Side-chain changes in a nanobody directed at a bacterial HPt domain

The target is a bacterial HPt domain-containing protein: MQIDRARALQELGISEKLFNELLEIFIEQTESALKIFEETVYNKDYEEIRKNAHFIKGSAGNLRIDGIQGMAKEIERGAIEQQDIIVIKNNIGKLRVFFEEVKKEVSDG

The binder, numbered sequentially rather than by an antibody scheme, starts as this nanobody: DVQLQESGGGLVQAGGSLRLSCAASGSISDLWLVGWWRQAPGKEREFVARIDYTGRISLADSVKGRFTISIDSAENTLALQMNRLKPEDTAVYYCFAFHGGAYWGQGTQVTVSS

Structure prediction before any mutation:
Amino acid sequence: MQIDRARALQELGISEKLFNELLEIFIEQTESALKIFEETVYNKDYEEIRKNAHFIKGSAGNLRIDGIQGMAKEIERGAIEQQDIIVIKNNIGKLRVFFEEVKKEVSDG
Amino acid sequence: DVQLQESGGGLVQAGGSLRLSCAASGSISDLWLVGWWRQAPGKEREFVARIDYTGRISLADSVKGRFTISIDSAENTLALQMNRLKPEDTAVYYCFAFHGGAYWGQGTQVTVSS
Repeated sequence: MQIDRARALQELGISEKLFNELLEIFIEQTESALKIFEETVYNKDYEEIRKNAHFIKGSAGNLRIDGIQGMAKEIERGAIEQQDIIVIKNNIGKLRVFFEEVKKEVSDG
Repeated sequence: DVQLQESGGGLVQAGGSLRLSCAASGSISDLWLVGWWRQAPGKEREFVARIDYTGRISLADSVKGRFTISIDSAENTLALQMNRLKPEDTAVYYCFAFHGGAYWGQGTQVTVSS
């Protein structure tokens, strides 16, 4: 489970309706960002990988989605350090798995 | 923390226009999300319009074609231009920012007389 609704609502101090609206924005933004990874990894564009991971990290943190925030932080760090692109690609794969879990949790709720 | 202050509310006849403004304590364009929600008497607060940090704009279906949301970078304000106002638009309008947390302004009353 990627979304701890009770914790997020408590920490953010917002209604469930507003939280659901913000989750929809997060999903749209993250879908877009994951597509950017396809090009930037193919091109080994570490600066664009870093920027993209930074955006996902911030968005997930804003909504208290710790799993996505943590994986995005790892990808960002890897890009800064210019890790072997295969390691970055594997971590992006894990991020996509977490993101698919988020989408399922939002659609099932 | 983000501090928000609305202005521009008032009384207007149906068919009229109002422009709301929201001043923020930090750079508005750096915020993950800014927007306007409203609360009519006896109802829950509802979404009106938003701009996310990528510049993507969204409006509630009930206000599309009538309301426009924008950021004035020079004045560091969020604006809501409201045209062809209806009595159903009567509400307290709240400026909202989401950046590490949720931040609300104090609200400004908009009253549309028939």

All structures and binding effects described here are computed, and none is measured.

In the event of L33W and Y53T, the first step, predicted affinity for the target falls steeply. Binder L33 in CDR1 originally rests against target I25, and Y53 in CDR2 against target F55. The variant cannot be placed reliably, so crowding by the larger tryptophan and loss of aromatic packing are only possible explanations. The starting sequence remains the working design.

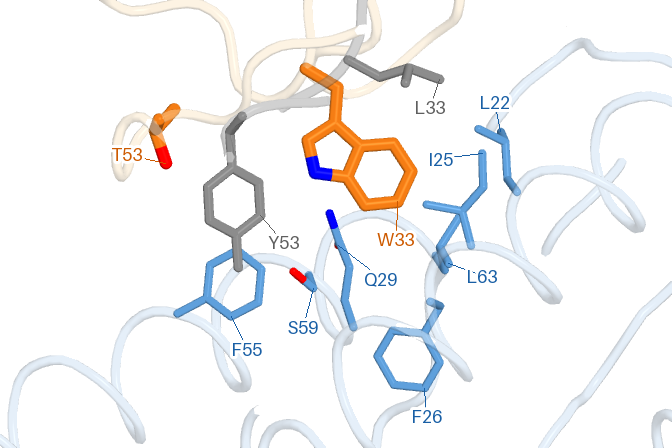
L33W and Y53T near target I25 and F55, with old side chains gray, new ones orange and target residues blue. Here and below, any dashes link polar atoms that lie close in one sampled model; the text goes by what most predictions agree on, which may be fewer bonds.

F98S with A102W is evaluated next, and the prediction is strongly unfavorable. In CDR3, F98 lies against target L12, L22, N62 and L63, whereas serine only hydrogen-bonds to N62. W102 reaches target L22, N62 and L63, where alanine merely grazed I14, but the binder shifts and its W32, F96 and G100 lose contacts. A ring supplied from another position apparently makes a poor substitute.

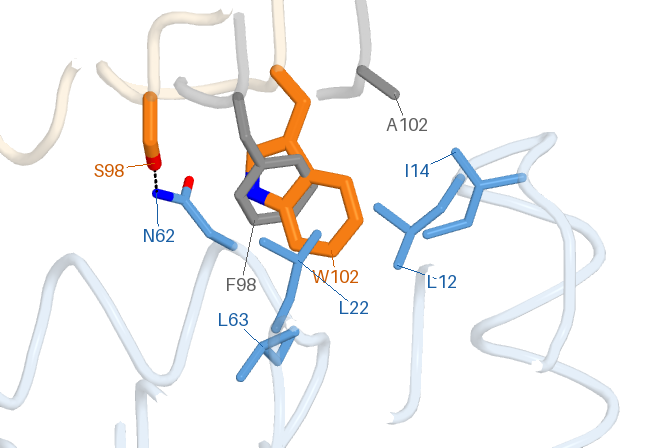
F98S and A102W with target L12, I14, L22, N62 and L63.

W32F, Y53N and F98E together bring a severe predicted impairment. In the working design, binder W32 touches target N62, Y53 meets F55, and F98 covers the leucine patch. No dependable pose emerges for the variant. A charge among leucines is plausibly costly, although this step does not isolate it.

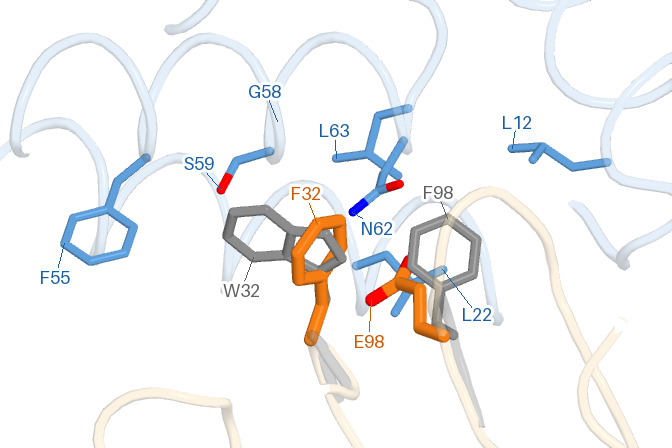
W32F and F98E, overlaid on the earlier pose, near target L22, N62 and L63.

The Y53M, F96H and G101N variant is expected to lose much of its affinity. It replaces the rings that meet target F55 and L18, along with a glycine that brushes target L12. Its placement is too uncertain to show which change matters.

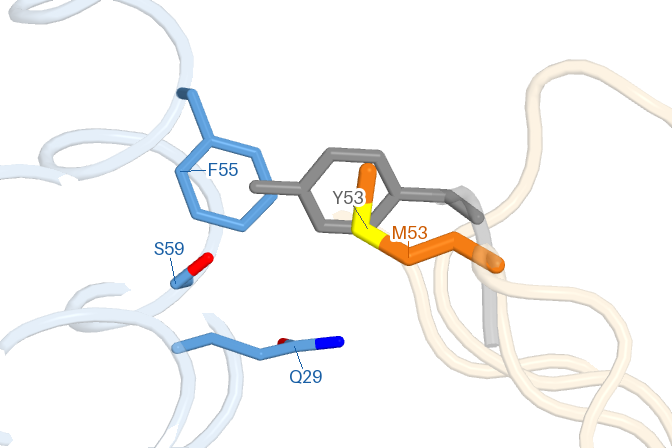
Y53M beside target Q29, F55 and S59.

With W32Y, F96L and G100R, modelled affinity drops sharply. Beforehand, binder W32 and F96 lean on target N62 and L18, respectively, while the G100 backbone hydrogen-bonds to target N62 and R64. Losing glycine's flexibility might strain those bonds, but there is no trustworthy pose to confirm it.

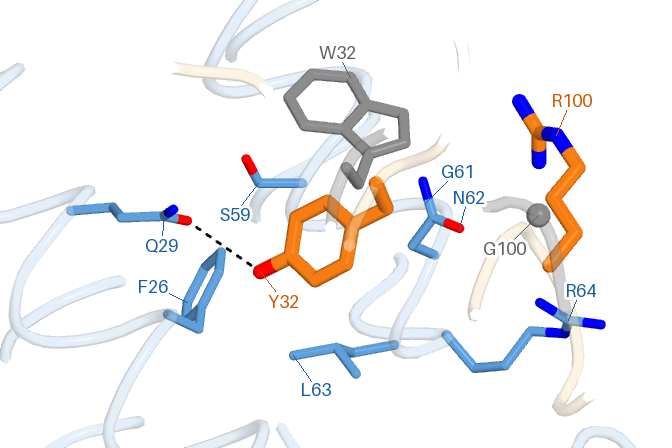
W32Y and G100R near target Q29, S59, N62 and R64.

For Y53I with F96Q, the computed verdict is strongly unfavorable. The aromatic partners of target F55 and L18 give way to a branched side chain and a polar one. Glutamine may suit the leucine surface poorly, though the new contacts are unresolved.

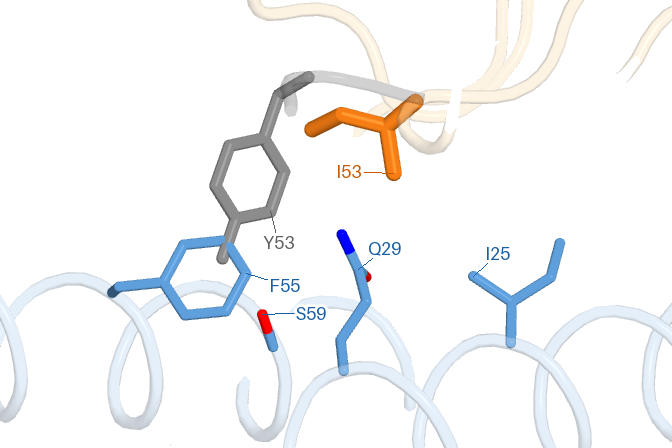
Y53I with target I25, Q29, F55 and S59.

L33R and F96L amount to a major predicted impairment. The original residues make nonpolar contacts with target I25 and L18, which a charged arginine and a smaller leucine might fail to preserve. Again, no binding arrangement can be assigned with confidence.

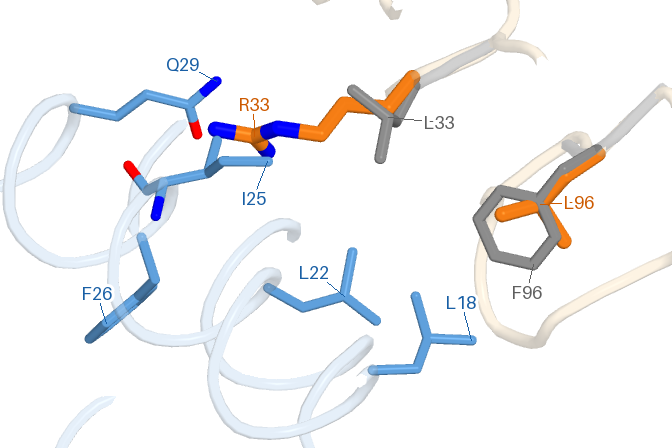
L33R and F96L, superimposed on the earlier pose, near target L18, L22 and I25.

The W32F, D52T and Y53F variant is predicted to bind far more weakly. Binder D52 originally hydrogen-bonds to target Q29, while W32 and Y53 contact target N62 and F55. Keeping both positions aromatic does not secure a reliable pose in this combination, and the working design is still the starting sequence.

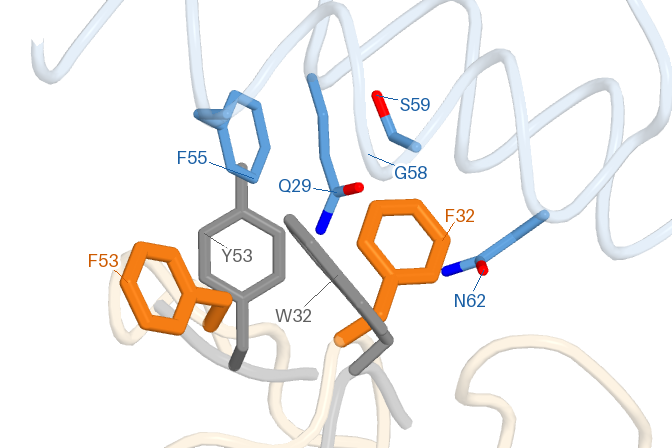
W32F and Y53F near target Q29, F55, S59 and N62.

Given S29D and H99Q, affinity is expected to increase. Binder position 29 has no lasting target contact as either residue, and position 99 only skims target N62 before and after. The contacts do not explain the gain. Both mutations enter the working design.

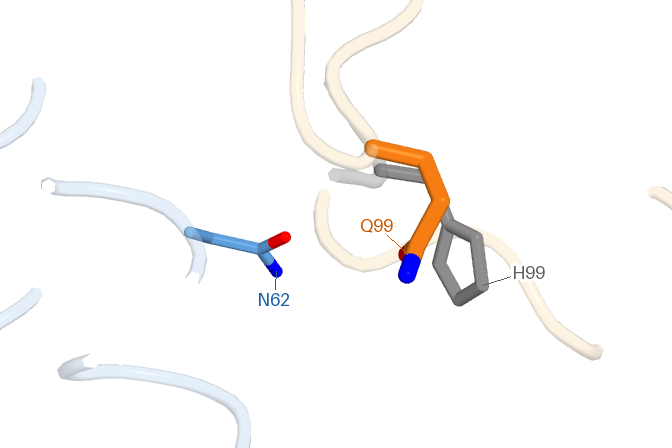
H99Q beside target N62.

S58K is assessed alone, and the prediction is neutral. Neither serine nor lysine at this CDR2 position engages the target consistently. Binder T54 loses its contact with target F55 at no evident net cost, and the mutation is not retained at this step.

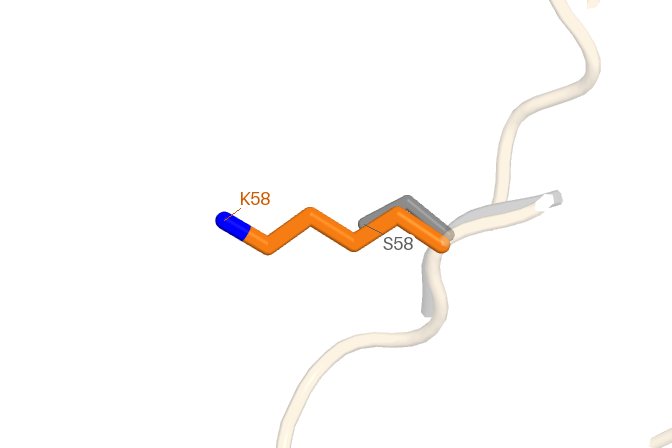
S58K, with no target residue near enough to be drawn.

Y53N on its own yields a predicted improvement and is carried forward. The tyrosine's packing against target F55 is exchanged for a hydrogen bond to target Q29, while binder W32 loses one to target S59. A small amide appears well suited to pairing with the glutamine. This suggests that the earlier loss with Y53N owed more to W32F or F98E, although the background differs.

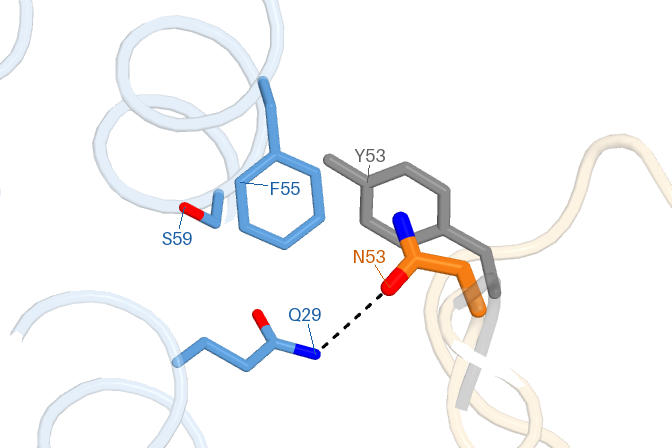
Y53N with target Q29, F55 and S59.

The T54S variant is expected to keep the affinity of the working design. Without threonine's methyl group, packing against target F55 dwindles to glancing contact with F55 and Q29. Binder W32 may compensate, as it gains a hydrogen bond to target S59 and contact with N62 and L63. Threonine stays.

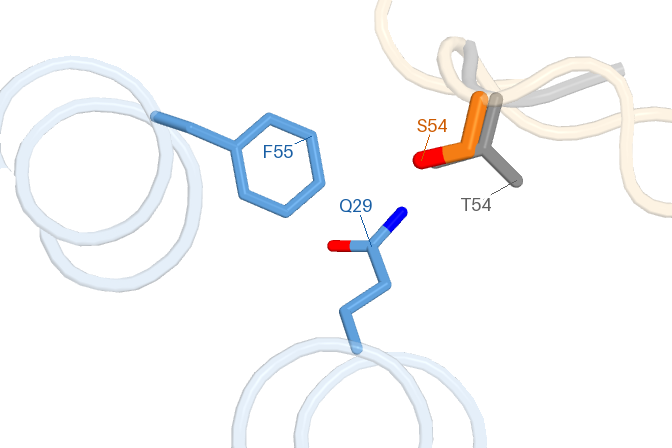
T54S beside target Q29 and F55.

If N53A and G100L are introduced, predicted affinity decreases. Alanine cannot form the side-chain hydrogen bond to target Q29. L100 keeps the backbone bond to target N62 and adds packing there, but loses the bond to R64. Either missing hydrogen bond could account for the decline, and neither mutation is kept.

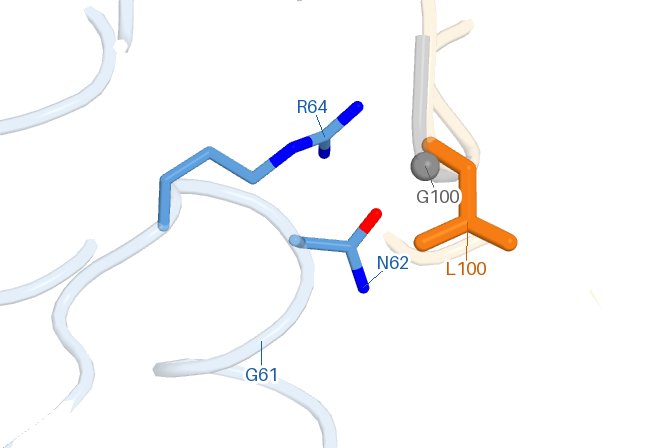
G100L near target G61, N62 and R64.

L33V, S58K and F98L are evaluated together, and the computed call is favorable. V33 touches target L22 as well as I25, and K58 forms salt bridges with target E21 and E24, which serine did not engage. L98 retains target L22 and N62 but gives up L12 and L63, while binder W32 picks up N62 and L63. Since S58K alone was neutral, any benefit from lysine seems to depend on its surroundings. All three mutations join the working design.

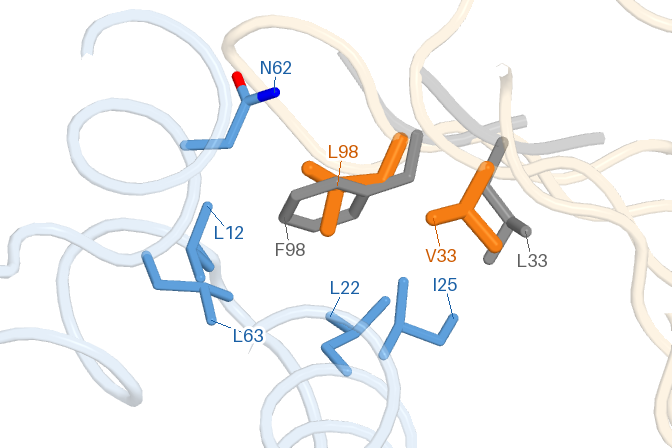
F98L and L33V with target L12, L22, I25, N62 and L63.

R50A with F96W is a predicted impairment and is set aside. Binder R50 forms salt bridges with target E21 and E24 and lies along I25, all of which alanine forfeits. W96 extends the existing contact with target L18 to L22. The likeliest reading is that this extra packing cannot repay the lost charge pairing.

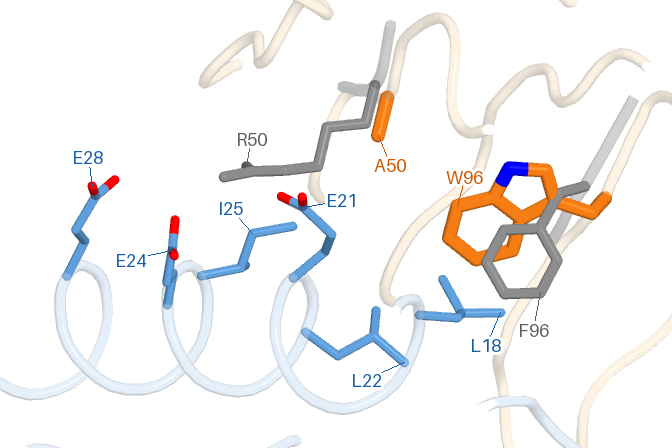
F96W and R50A near target L18, E21, L22, E24 and I25.

The A102P variant is modelled to lose affinity, so alanine remains. Proline settles against target L12 and I14, which alanine scarcely reaches, but binder W37 loses contact with target K17, and L98 with target L22. The rigid ring may improve the local fit at the expense of other parts of this design.

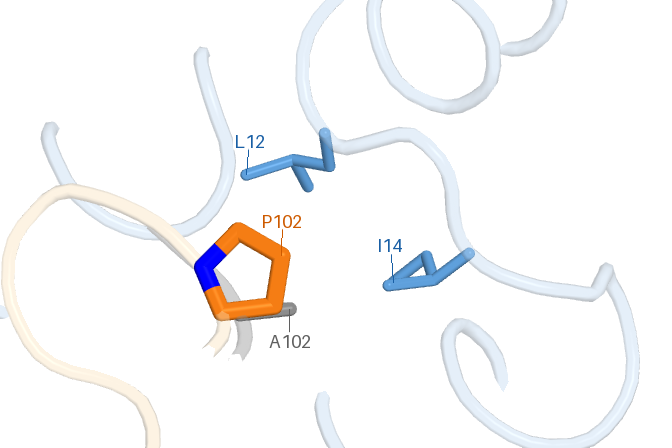
A102P beside target L12 and I14.

With W32Y, V33L and L98I, expected affinity falls steeply, and the working design is unchanged. Binder W32 spreads across target L22, I25, F26, Q29, S59, N62 and L63. Tyrosine preserves the hydrogen bond to Q29 but packs only against S59 and N62. L33 meets target L22 and I25 more loosely than valine, whereas I98 keeps leucine's partners. Framework contacts with target K17 and E21 also disappear. Loss of the broad indole surface is a plausible main cause, though it is not tested separately.

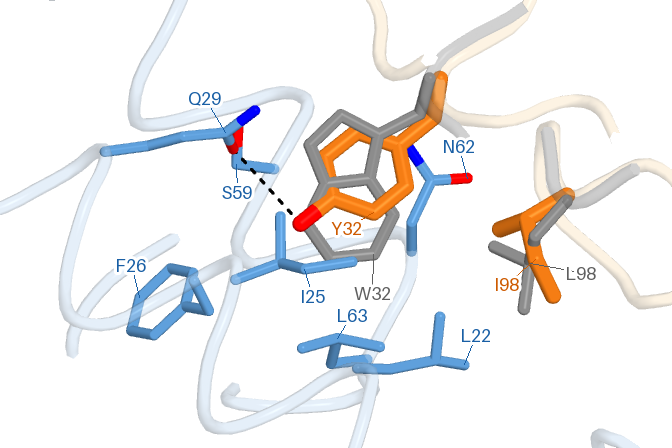
W32Y and L98I with target L22, I25, F26, Q29, S59, N62 and L63.

For T54I, R56Q and F96L, the prediction is strongly unfavorable, and none is adopted. I54 adds target Q29 to its contact with F55, and L96 still meets target L18. However, Q56 loses arginine's hydrogen bonds to target S32 and the backbone of E28. Salt bridges from binder E44 to target K17 and from binder R50 to target E21 also break, suggesting that polar losses outweigh the added packing.

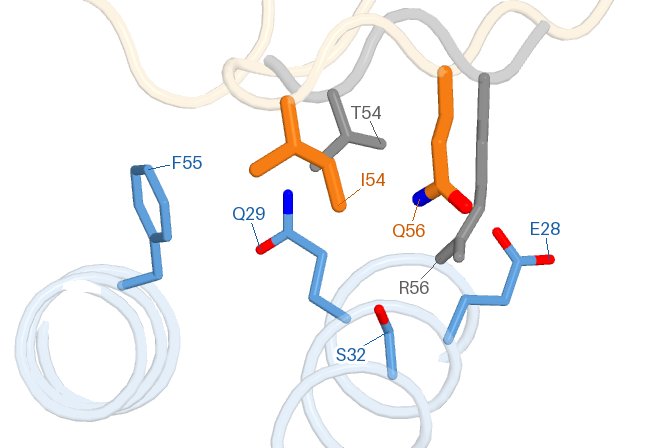
R56Q and T54I near target E28, Q29, S32 and F55.

V34I, G101R and A102P give a predicted improvement and are all kept. Binder position 34 has no stable target contact before or after, R101 loses glycine's faint touch on target L12, and P102 again rests against L12 and I14. Elsewhere, binder W37 gains a hydrogen bond to target E21, R45 a backbone hydrogen bond to K17, and R50 a salt bridge to E28, while binder V33, W37 and F47 shed some packing. Because proline alone was unfavorable, one or both accompanying mutations seem to help indirectly, perhaps by adjusting how the binder sits.

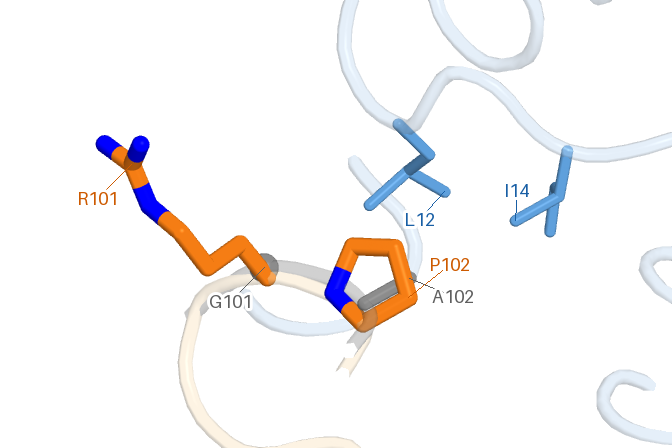
A102P and G101R beside target L12 and I14.

The best design overall carries S29D, L33V, V34I, Y53N, S58K, F98L, H99Q, G101R and A102P. It has a confidently modelled interface and is predicted to bind far better than the start.

Its sequence is: DVQLQESGGGLVQAGGSLRLSCAASGSIDDLWVIGWWRQAPGKEREFVARIDNTGRIKLADSVKGRFTISIDSAENTLALQMNRLKPEDTAVYYCFALQGRPYWGQGTQVTVSS

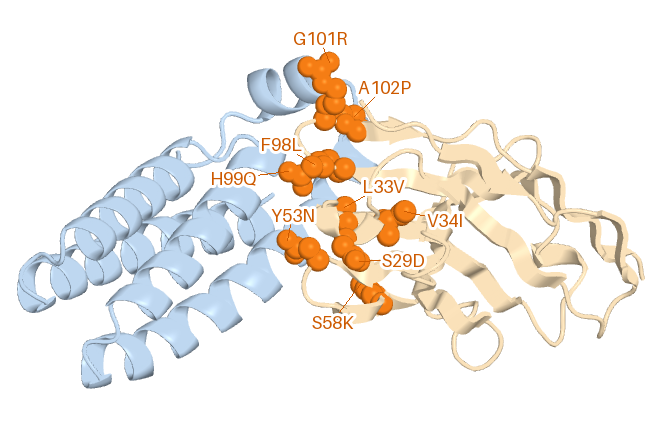
The final complex, with the target pale blue, the binder pale orange and side chains that differ from the start as orange spheres.

The predictions favor a binder that covers this target's hydrophobic helical surface with side chains of well-matched size. Binder W32 supplies a broad ring system against target I25, F26, N62 and L63, together with a hydrogen bond to Q29. Binder F96 and the framework residues W37 and W104 gather around target L18. Every variant altering W32 or F96 fares worse, although always in company with other mutations. Moderate aliphatic residues serve at binder positions 33 and 98, as valine and leucine, and P102 covers target L12 and I14 but is favored only alongside V34I and G101R.

Around this core, the predictions favor complementary polar groups. Positive R50 and K58 on the binder face the target's glutamates, E24 in particular, and negative E44 faces target K17. Binder D52 and N53 hydrogen-bond to target Q29, T54 meets F55, and G100 offers its backbone to N62 and R64. The changes to avoid, as far as combined mutations can show, are shrinking the ring at binder position 32, placing bulk or charge at 33, making 96 or 98 polar, replacing G100, and stripping the polar contacts from 50, 53 or 56. Added hydrophobic contact does not reliably raise predicted affinity when hydrogen bonds or salt bridges are lost with it.